# Minibinder design against a Streptomyces DUF6415 protein

The target was a DUF6415 family natural product biosynthesis protein from an unclassified Streptomyces.

Target sequence, possibly a single domain of the protein: MTGVLRASYDLMRVKEAIRCAKLAEPTGQEQRALLLALRGHIRALLPYAEVRRGELDPQAHAWFELGNIIASARTLADSTPLPGREAAYVLLLAGSAEQLLAHVEDDSRVEMPR

Starting minibinder: MKTFEEFFESLKEKSSEELAEALKERYSKVEDKGEFFKLLVKLYEAYGEEDEEKLDAVYEVLKEILN

Modelled complex:
């Protein structure tokens, strides 16, 4: 499975960061740490998402959807959070990371009946 | 369904409560979740310095859809 993100990046750390951002409503230093971690995770996932997109039929809905996910995630990771509104920014980062993760993890779901 | 730009423009005159409802409705009908998320990022940037109430509404919608 060439291009599948399985052995070279720790997806469990990505999932944990997403979970914390969504459920813990972090503040202070925890919020800062999650902001930095999620931004880094998005940047690490983007190359794999690009590879995944290249494997899709460019006329398929999934190709366009993944392209939009990549574009928005890249824009968000490169932006600066607004002072006083870091909570929303962290949650946006988590949502973007989650969308990327769902697309790069697709192969892990083939193992189970759907 | 309105284009991304038409929908974004339509949000400018809404109250925070109307904004939240419009966003949830759009989300339920959208086929391209990535395009919807691009809208959310744009709203964050647009409201963040100028309209805390609307930004709070966007945040609450985010919490609901990421649930």
């Amino acid at each position: 499975m060439t291009g599948v993100l399985r052995a070279s990046y720790d997806l469990m750390r990505v999932k944990e960061a997403i979970r914390c951002a969504k459920l813990a409503e972090p503040t202070g230093q925890e919020q800062r740490a999650l902001l930095l971690a999620l931004r880094g995770h998005i940047r690490a996932l983007l190359p794999y998402a690009e590879v995944r997109r290249g494997e899709l039929d460019p006329q398929a809905h999934a190709w366009f959807e993944l392209g939009n996910i990549i574009a928005s995630a890249r824009t968000l990771a490169d932006s600066t959070p607004l002072p006083g509104r870091e909570a929303a920014y962290v949650l946006l980062l988590a949502g973007s990371a989650e969308q990327l993760l769902a697309h790069v993890e697709d192969d892990s779901r083939v193992e189970m009946p759907r | 369904m309105k284009t991304f730009e038409e929908f974004f423009e339509s949000l400018k005159e809404k109250s925070s409560e109307e904004l939240a409802e419009a966003l949830k409705e759009r989300y339920s009908k959208v086929e391209d979740k990535g395009e919807f998320f691009k809208l959310l990022v744009k709203l964050y940037e647009a409201y963040g310095e100028e309209d805390e109430e609307k930004l709070d509404a966007v945040y609450e919608v985010l919490k609901e859809i990421l649930n």

All structures here were modeled, and every effect on binding is a prediction drawn from them rather than a measurement.

## Binder helix 2 and the target's Arg85 region

In this binder, K24L sharply reduced predicted binding. Lys24, in binder helix 2, had made no steady contact with the target, yet with leucine there the complex could not be modeled with confidence. The contacts did not explain the loss.

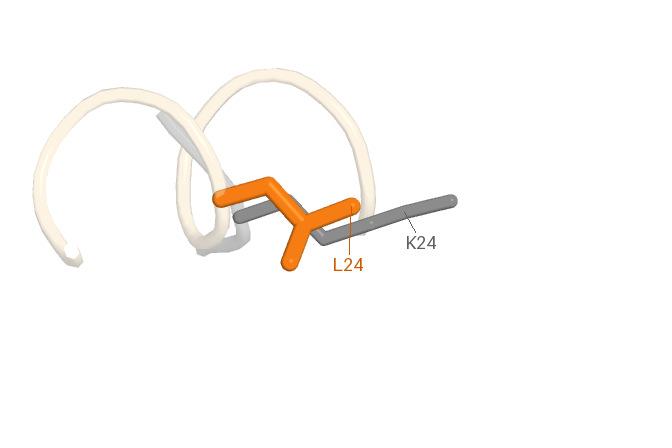
K24L laid onto the earlier design's pose, with the old side chain gray and the new one orange; target residues, blue in the close-ups, are too distant to appear here. These views use one predicted model apiece and draw its polar contacts as dashes; the description keeps to bonds found in a majority of the models.

The E31D/E45K/L55F variant was predicted to bind more avidly than the starting design, and it became the running best. Asp31, in a binder loop, kept the backbone hydrogen bond that Glu31 had made to target His61. In helix 3, Glu45 had only grazed target Ser79, whereas Lys45 hydrogen-bonded to it. In helix 4, Leu55 had rested on target Arg85, and the larger Phe55 reached Ala88 as well, although binder Tyr59 lost contact with target Leu91. Either the new hydrogen bond or the broader packing could have helped, and no single mutation could be given the credit.

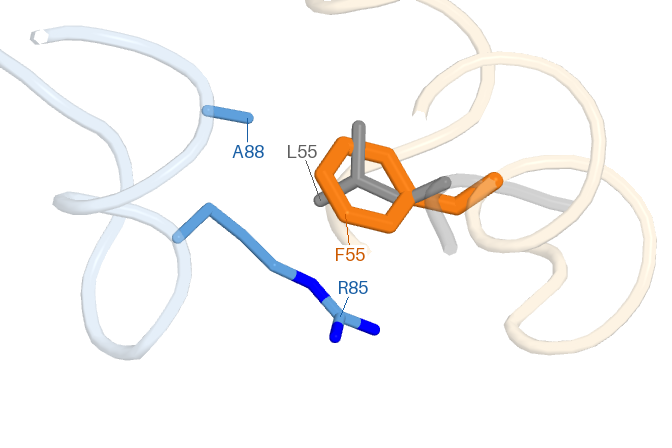
L55F beside target Arg85 and Ala88.

## The face around target Asn68 and Ser72

Predicted binding with D32E/F37Y/K38Y worsened greatly, and the variant had no reliable pose. In the running best, the binder's loop residue Asp32 hydrogen-bonded to target Asn68 while lying close to the like charge of Glu65. In helix 3, Phe37 lay against target Leu92, Gly95, Ser96 and Gln99, and Lys38 hydrogen-bonded to Asn68 and touched Ser72. All three replacements added bulk, so crowding was a plausible cause, but their effects could not be separated.

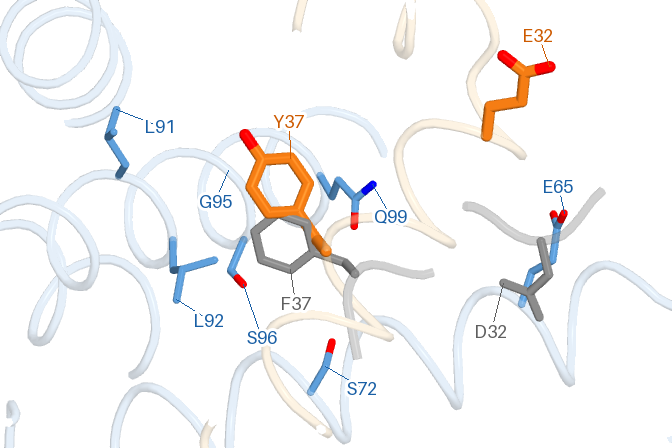
F37Y and D32E among target Glu65, Ser72, Leu91, Leu92, Gly95, Ser96 and Gln99.

K38L did not appreciably alter predicted binding and was not kept. Leucine still packed against target Asn68 and Ser72 but could not make the lysine's hydrogen bond to Asn68. That bond, and the positive charge, apparently contributed little.

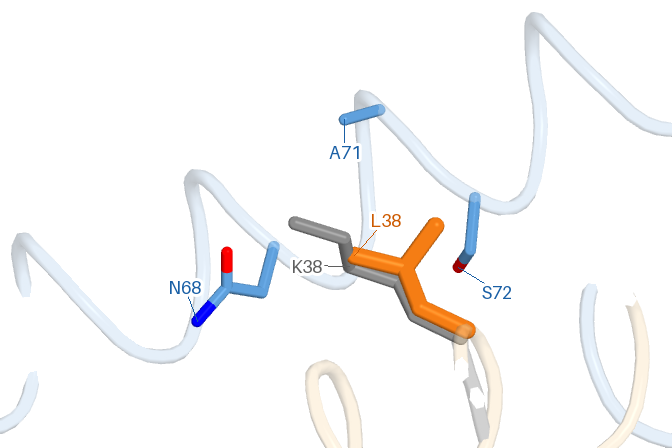
K38L next to target Asn68, Ala71 and Ser72.

## The patch around target Leu76, Leu82 and Leu92

The E49K variant was likely to bind about as well as the running best, which stayed unchanged. Glutamate and lysine at this binder loop position both lay against target Leu82, and binder Tyr59 regained its contact with Leu91. Tolerance of a charge reversal suggested that Leu82 was using the hydrocarbon stretch that the two side chains share.

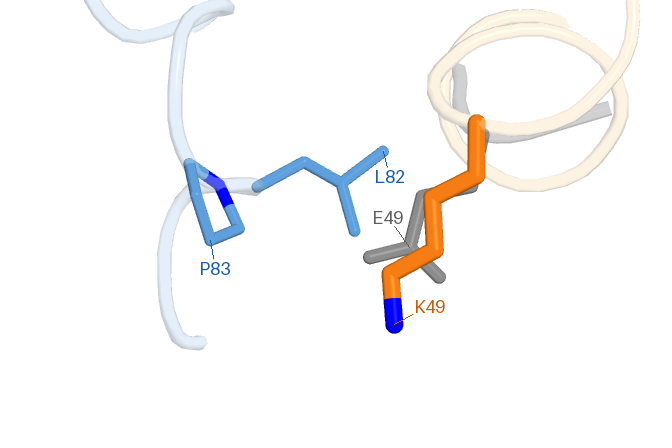
E49K beside target Leu82 and Pro83.

Modeled binding with V41I improved, and the mutation joined the running best. Val41, in binder helix 3, had packed only against target Leu76, while isoleucine also reached Ser72 and Leu92. It keeps valine's branched, nonpolar character and adds one carbon, which probably filled spare room between the two target leucines.

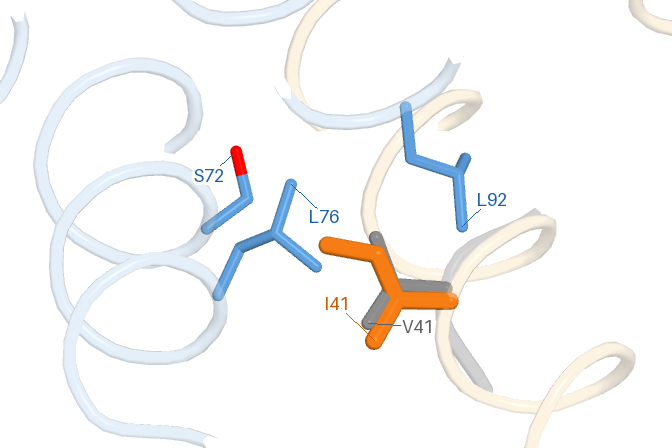
V41I with target Ser72, Leu76 and Leu92.

Y44L cut predicted binding severely and was discarded. Tyr44, one turn further along helix 3, had hydrogen-bonded to the backbone of target Leu82 and Arg85 and packed against both, as well as Ala88, Tyr89 and Leu92. Leucine retained only the Leu92 contact, and binder Ile41 lost its contact with Ser72. Hydrophobicity alone seemed insufficient at a site where tyrosine offered both a broad ring for the target helix and a hydroxyl for the adjoining loop.

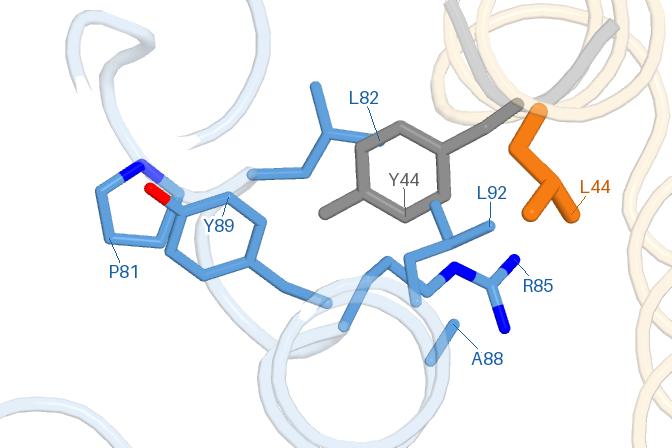
Y44L among target Pro81, Leu82, Arg85, Ala88, Tyr89 and Leu92.

## Binder helix 4 against the target's Arg85 to Leu92 stretch

The L62V variant was expected to bind about as avidly as the running best and was not carried forward. Valine, though smaller, packed against target Leu91 and Leu92 just as Leu62 had. Either aliphatic side chain appeared adequate to cover this nonpolar surface.

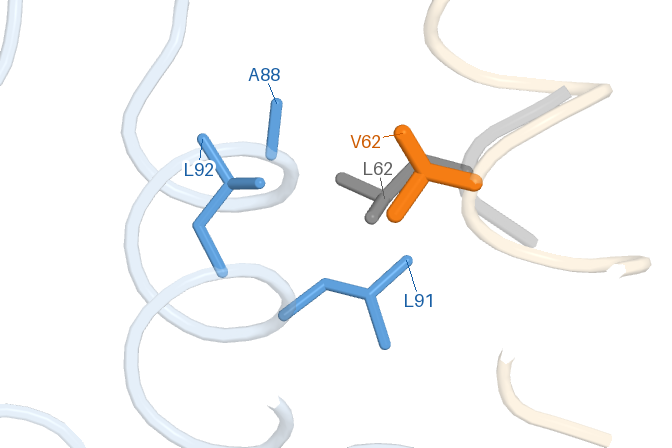
L62V facing target Ala88, Leu91 and Leu92.

Computed binding with F55E worsened markedly, so Phe55 stayed. The phenylalanine had covered target Arg85 and Ala88, whereas glutamate touched only Arg85 and formed no salt bridge with it. Elsewhere, binder Lys63 gained a salt bridge to target Glu25 and binder Leu66 gained packing against Lys22, but these did not compensate. Position 55 seemed to need a nonpolar surface, as leucine and phenylalanine had provided, more than a charge complementary to the arginine.

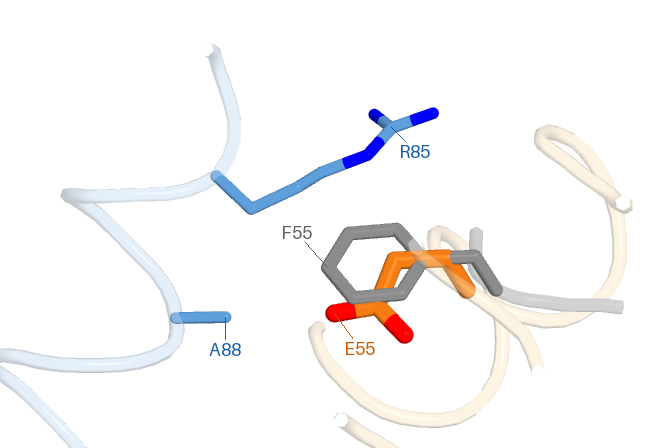
F55E beside target Arg85 and Ala88.

## Binder helix 3 near target Ser72 and Ser96

F37Q boosted predicted binding and entered the running best. Phe37 had packed against target Leu92, Gly95 and Gln99. Glutamine instead touched Ser72 and hydrogen-bonded to Ser96 and to the backbone of Leu92. This part of the target offered polar groups that a phenyl ring could not satisfy, and a slim, flexible amide probably suited them better. The earlier tyrosine had also been polar at its tip, but it was bulkier and came with two other mutations, so it was no clean test of polarity.

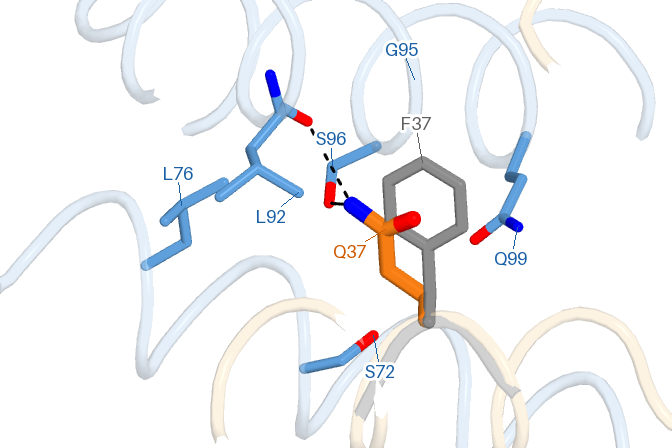
F37Q among target Ser72, Leu76, Leu92, Gly95, Ser96 and Gln99.

The K38L variant, now built on the design carrying Gln37 and Ile41, was likely to bind about as well as the running best. Leucine kept the contact with target Ser72 but lost both the hydrogen bond and the packing with Asn68, while binder Leu40 gained contact with target Leu92. Lys38 was retained, although its link to Asn68 had now appeared dispensable in both backgrounds.

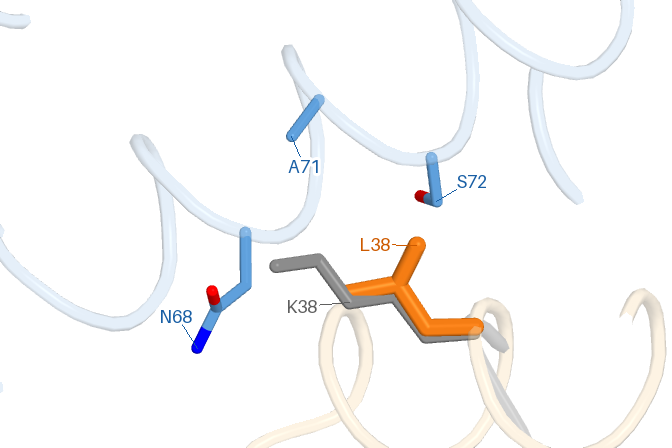
K38L beside target Asn68, Ala71 and Ser72.

## The rim at target Glu25, Ser79 and Arg85

Predicted binding with K45H/E52D/K63R held, and none of these mutations was adopted. Binder Lys45 by now only brushed target Thr75, Ser79 and Leu82, and histidine was similarly marginal. In helix 4, Asp52 formed a salt bridge with target Arg85, which Glu52 had hardly reached. Arg63 exchanged the lysine's packing on target Leu91 for a salt bridge to Glu25. The new ion pairs brought no net gain, perhaps because water competes well for exposed charges or because the lost packing offset them.

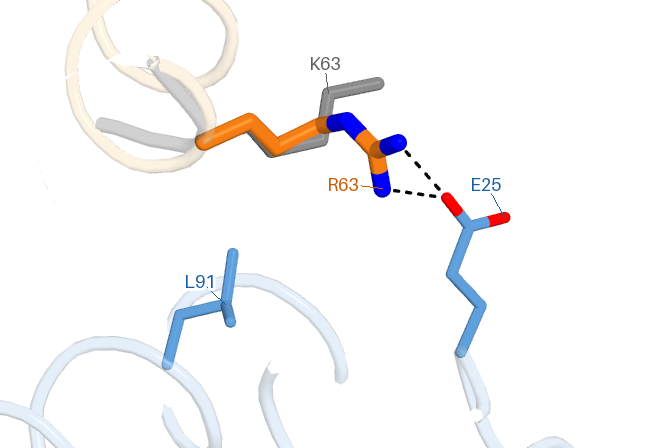
K63R with target Glu25 and Leu91.

## Binder helix 3 at positions 44 and 34

Y44S drastically reduced predicted binding, leaving no dependable pose for the complex. Serine has a hydroxyl, but it was presumably too short to reach the backbone of target Leu82 and Arg85, and it had no ring to lay against Ala88, Tyr89 and Leu92. Together with the leucine variant, this suggested that the site needed the tyrosine's full length and packing surface.

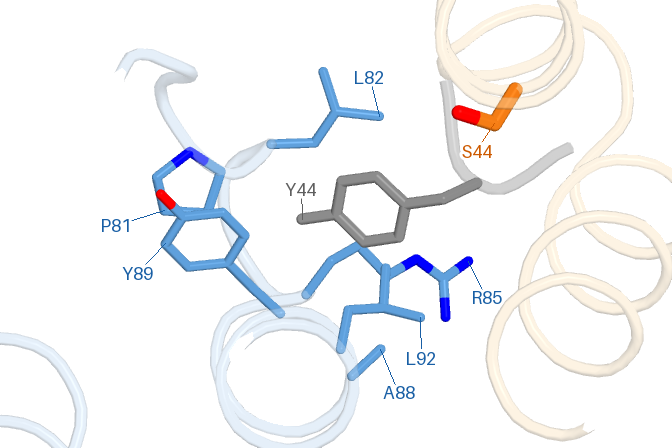
Y44S among target Pro81, Leu82, Arg85, Ala88, Tyr89 and Leu92.

The G34L variant was predicted to bind far less avidly than the running best and was dropped. Gly34, early in binder helix 3, had sat just at the edge of contact with target Glu65, Asn68, Ile69, Ser72 and Gln99. Leucine packed against Glu65, Ile69 and Gln99, and binder Gln37 picked up contacts with Gly95 and Gln99.

However, the neighboring binder residues lost their hydrogen bonds: Asp32 to target Asn68, and the backbone-mediated bonds from Asp31 to His61 and from Lys33 to Glu65. The added side chain probably acted as a wedge where glycine had allowed the chains to approach closely.

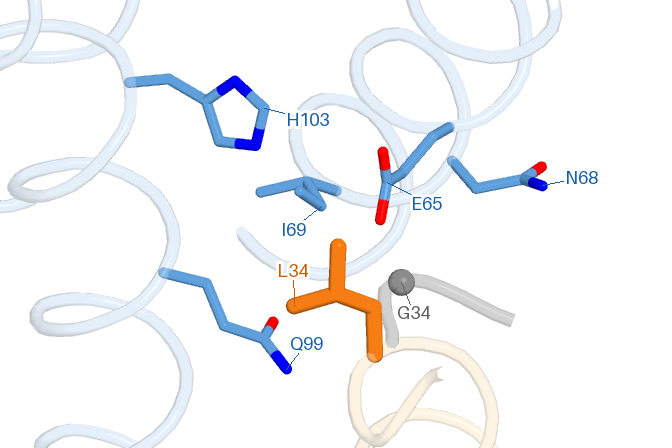
G34L against target Glu65, Asn68, Ile69, Gln99 and His103.

## Binder position 59 and the periphery

Modeled binding with Y59L held steady, and the running best was unchanged. Tyr59, in helix 4, had spread over target Ala87, Ala88 and Leu91, while leucine touched only Ala88. The ring's extra contacts seemed to add little, in contrast to those of Tyr44.

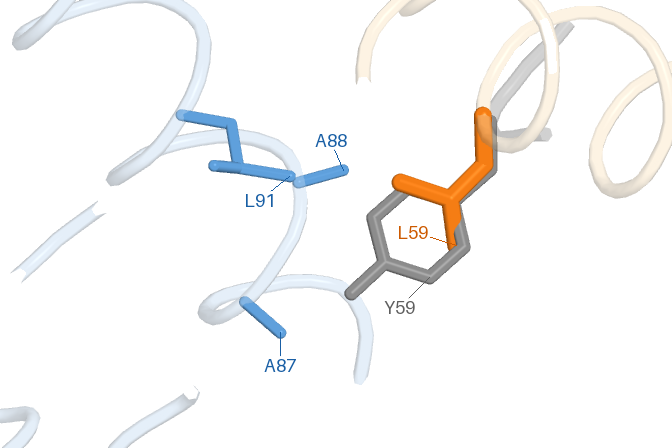
Y59L facing target Ala87, Ala88 and Leu91.

S28K/E49K/Y59E left predicted binding essentially unaltered and was not kept. Neither serine nor lysine at position 28, in helix 2, made a lasting target contact, and Lys49 lay against target Leu82 as glutamate had. Glu59 kept only the Ala88 contact, while binder Glu52 gained a salt bridge to target Arg85. The result was consistent with a permissive position 59, although compensation among the changes could not be excluded.

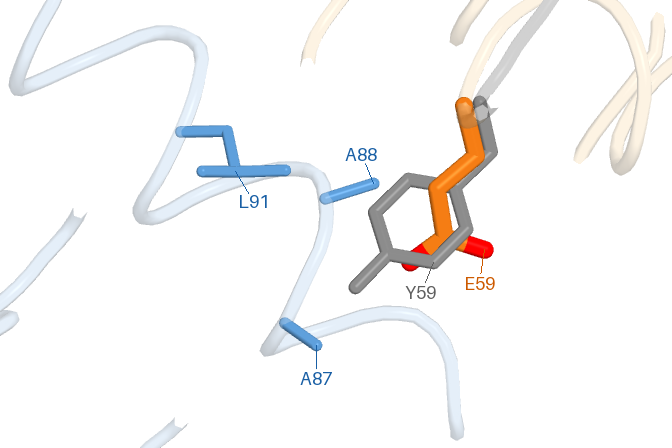
Y59E beside target Ala87, Ala88 and Leu91.

## What the predictions favor on this target

The best design overall carried E31D/F37Q/V41I/E45K/L55F. It was predicted to bind far better than the starting design, with a confidently modeled interface.

Final sequence: MKTFEEFFESLKEKSSEELAEALKERYSKVDDKGEFQKLLIKLYKAYGEEDEEKFDAVYEVLKEILN

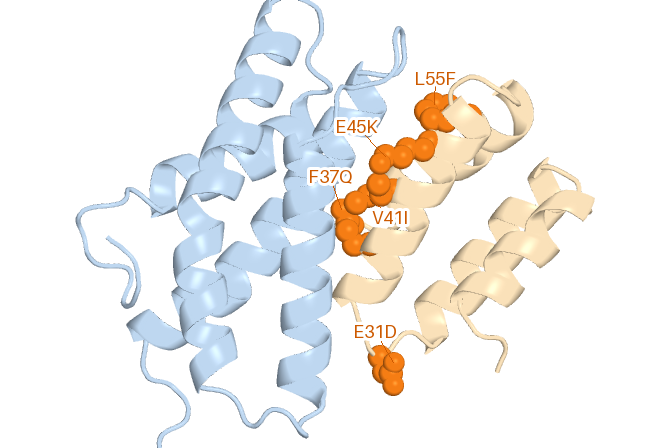
The final complex, with the target pale blue, the binder pale orange and the side chains that differ from the start as orange spheres.

The predictions favored an interface carried by binder helices 3 and 4. Position 44 called for tyrosine, spanning from target Leu92 to the backbone of Leu82 and Arg85. Beside it, position 41 preferred isoleucine to valine between target Leu76 and Leu92, and position 55 suited a nonpolar side chain such as phenylalanine over Arg85 and Ala88. Position 37 did best with a polar glutamine bonded to target Ser96 and the Leu92 backbone. Glycine at 34 appeared to preserve the nearby hydrogen bonds to target His61, Glu65 and Asn68.

There was more freedom at binder positions 38, 49 and 59, and position 62 accepted either leucine or valine. Added salt bridges at the rim showed no predicted benefit. The changes to avoid were shrinking Tyr44, putting an acid at 55, adding bulk at 34, and enlarging 32, 37 and 38 together. Leucine at 24 was also strongly disfavored, even though that position made no steady contact with the target.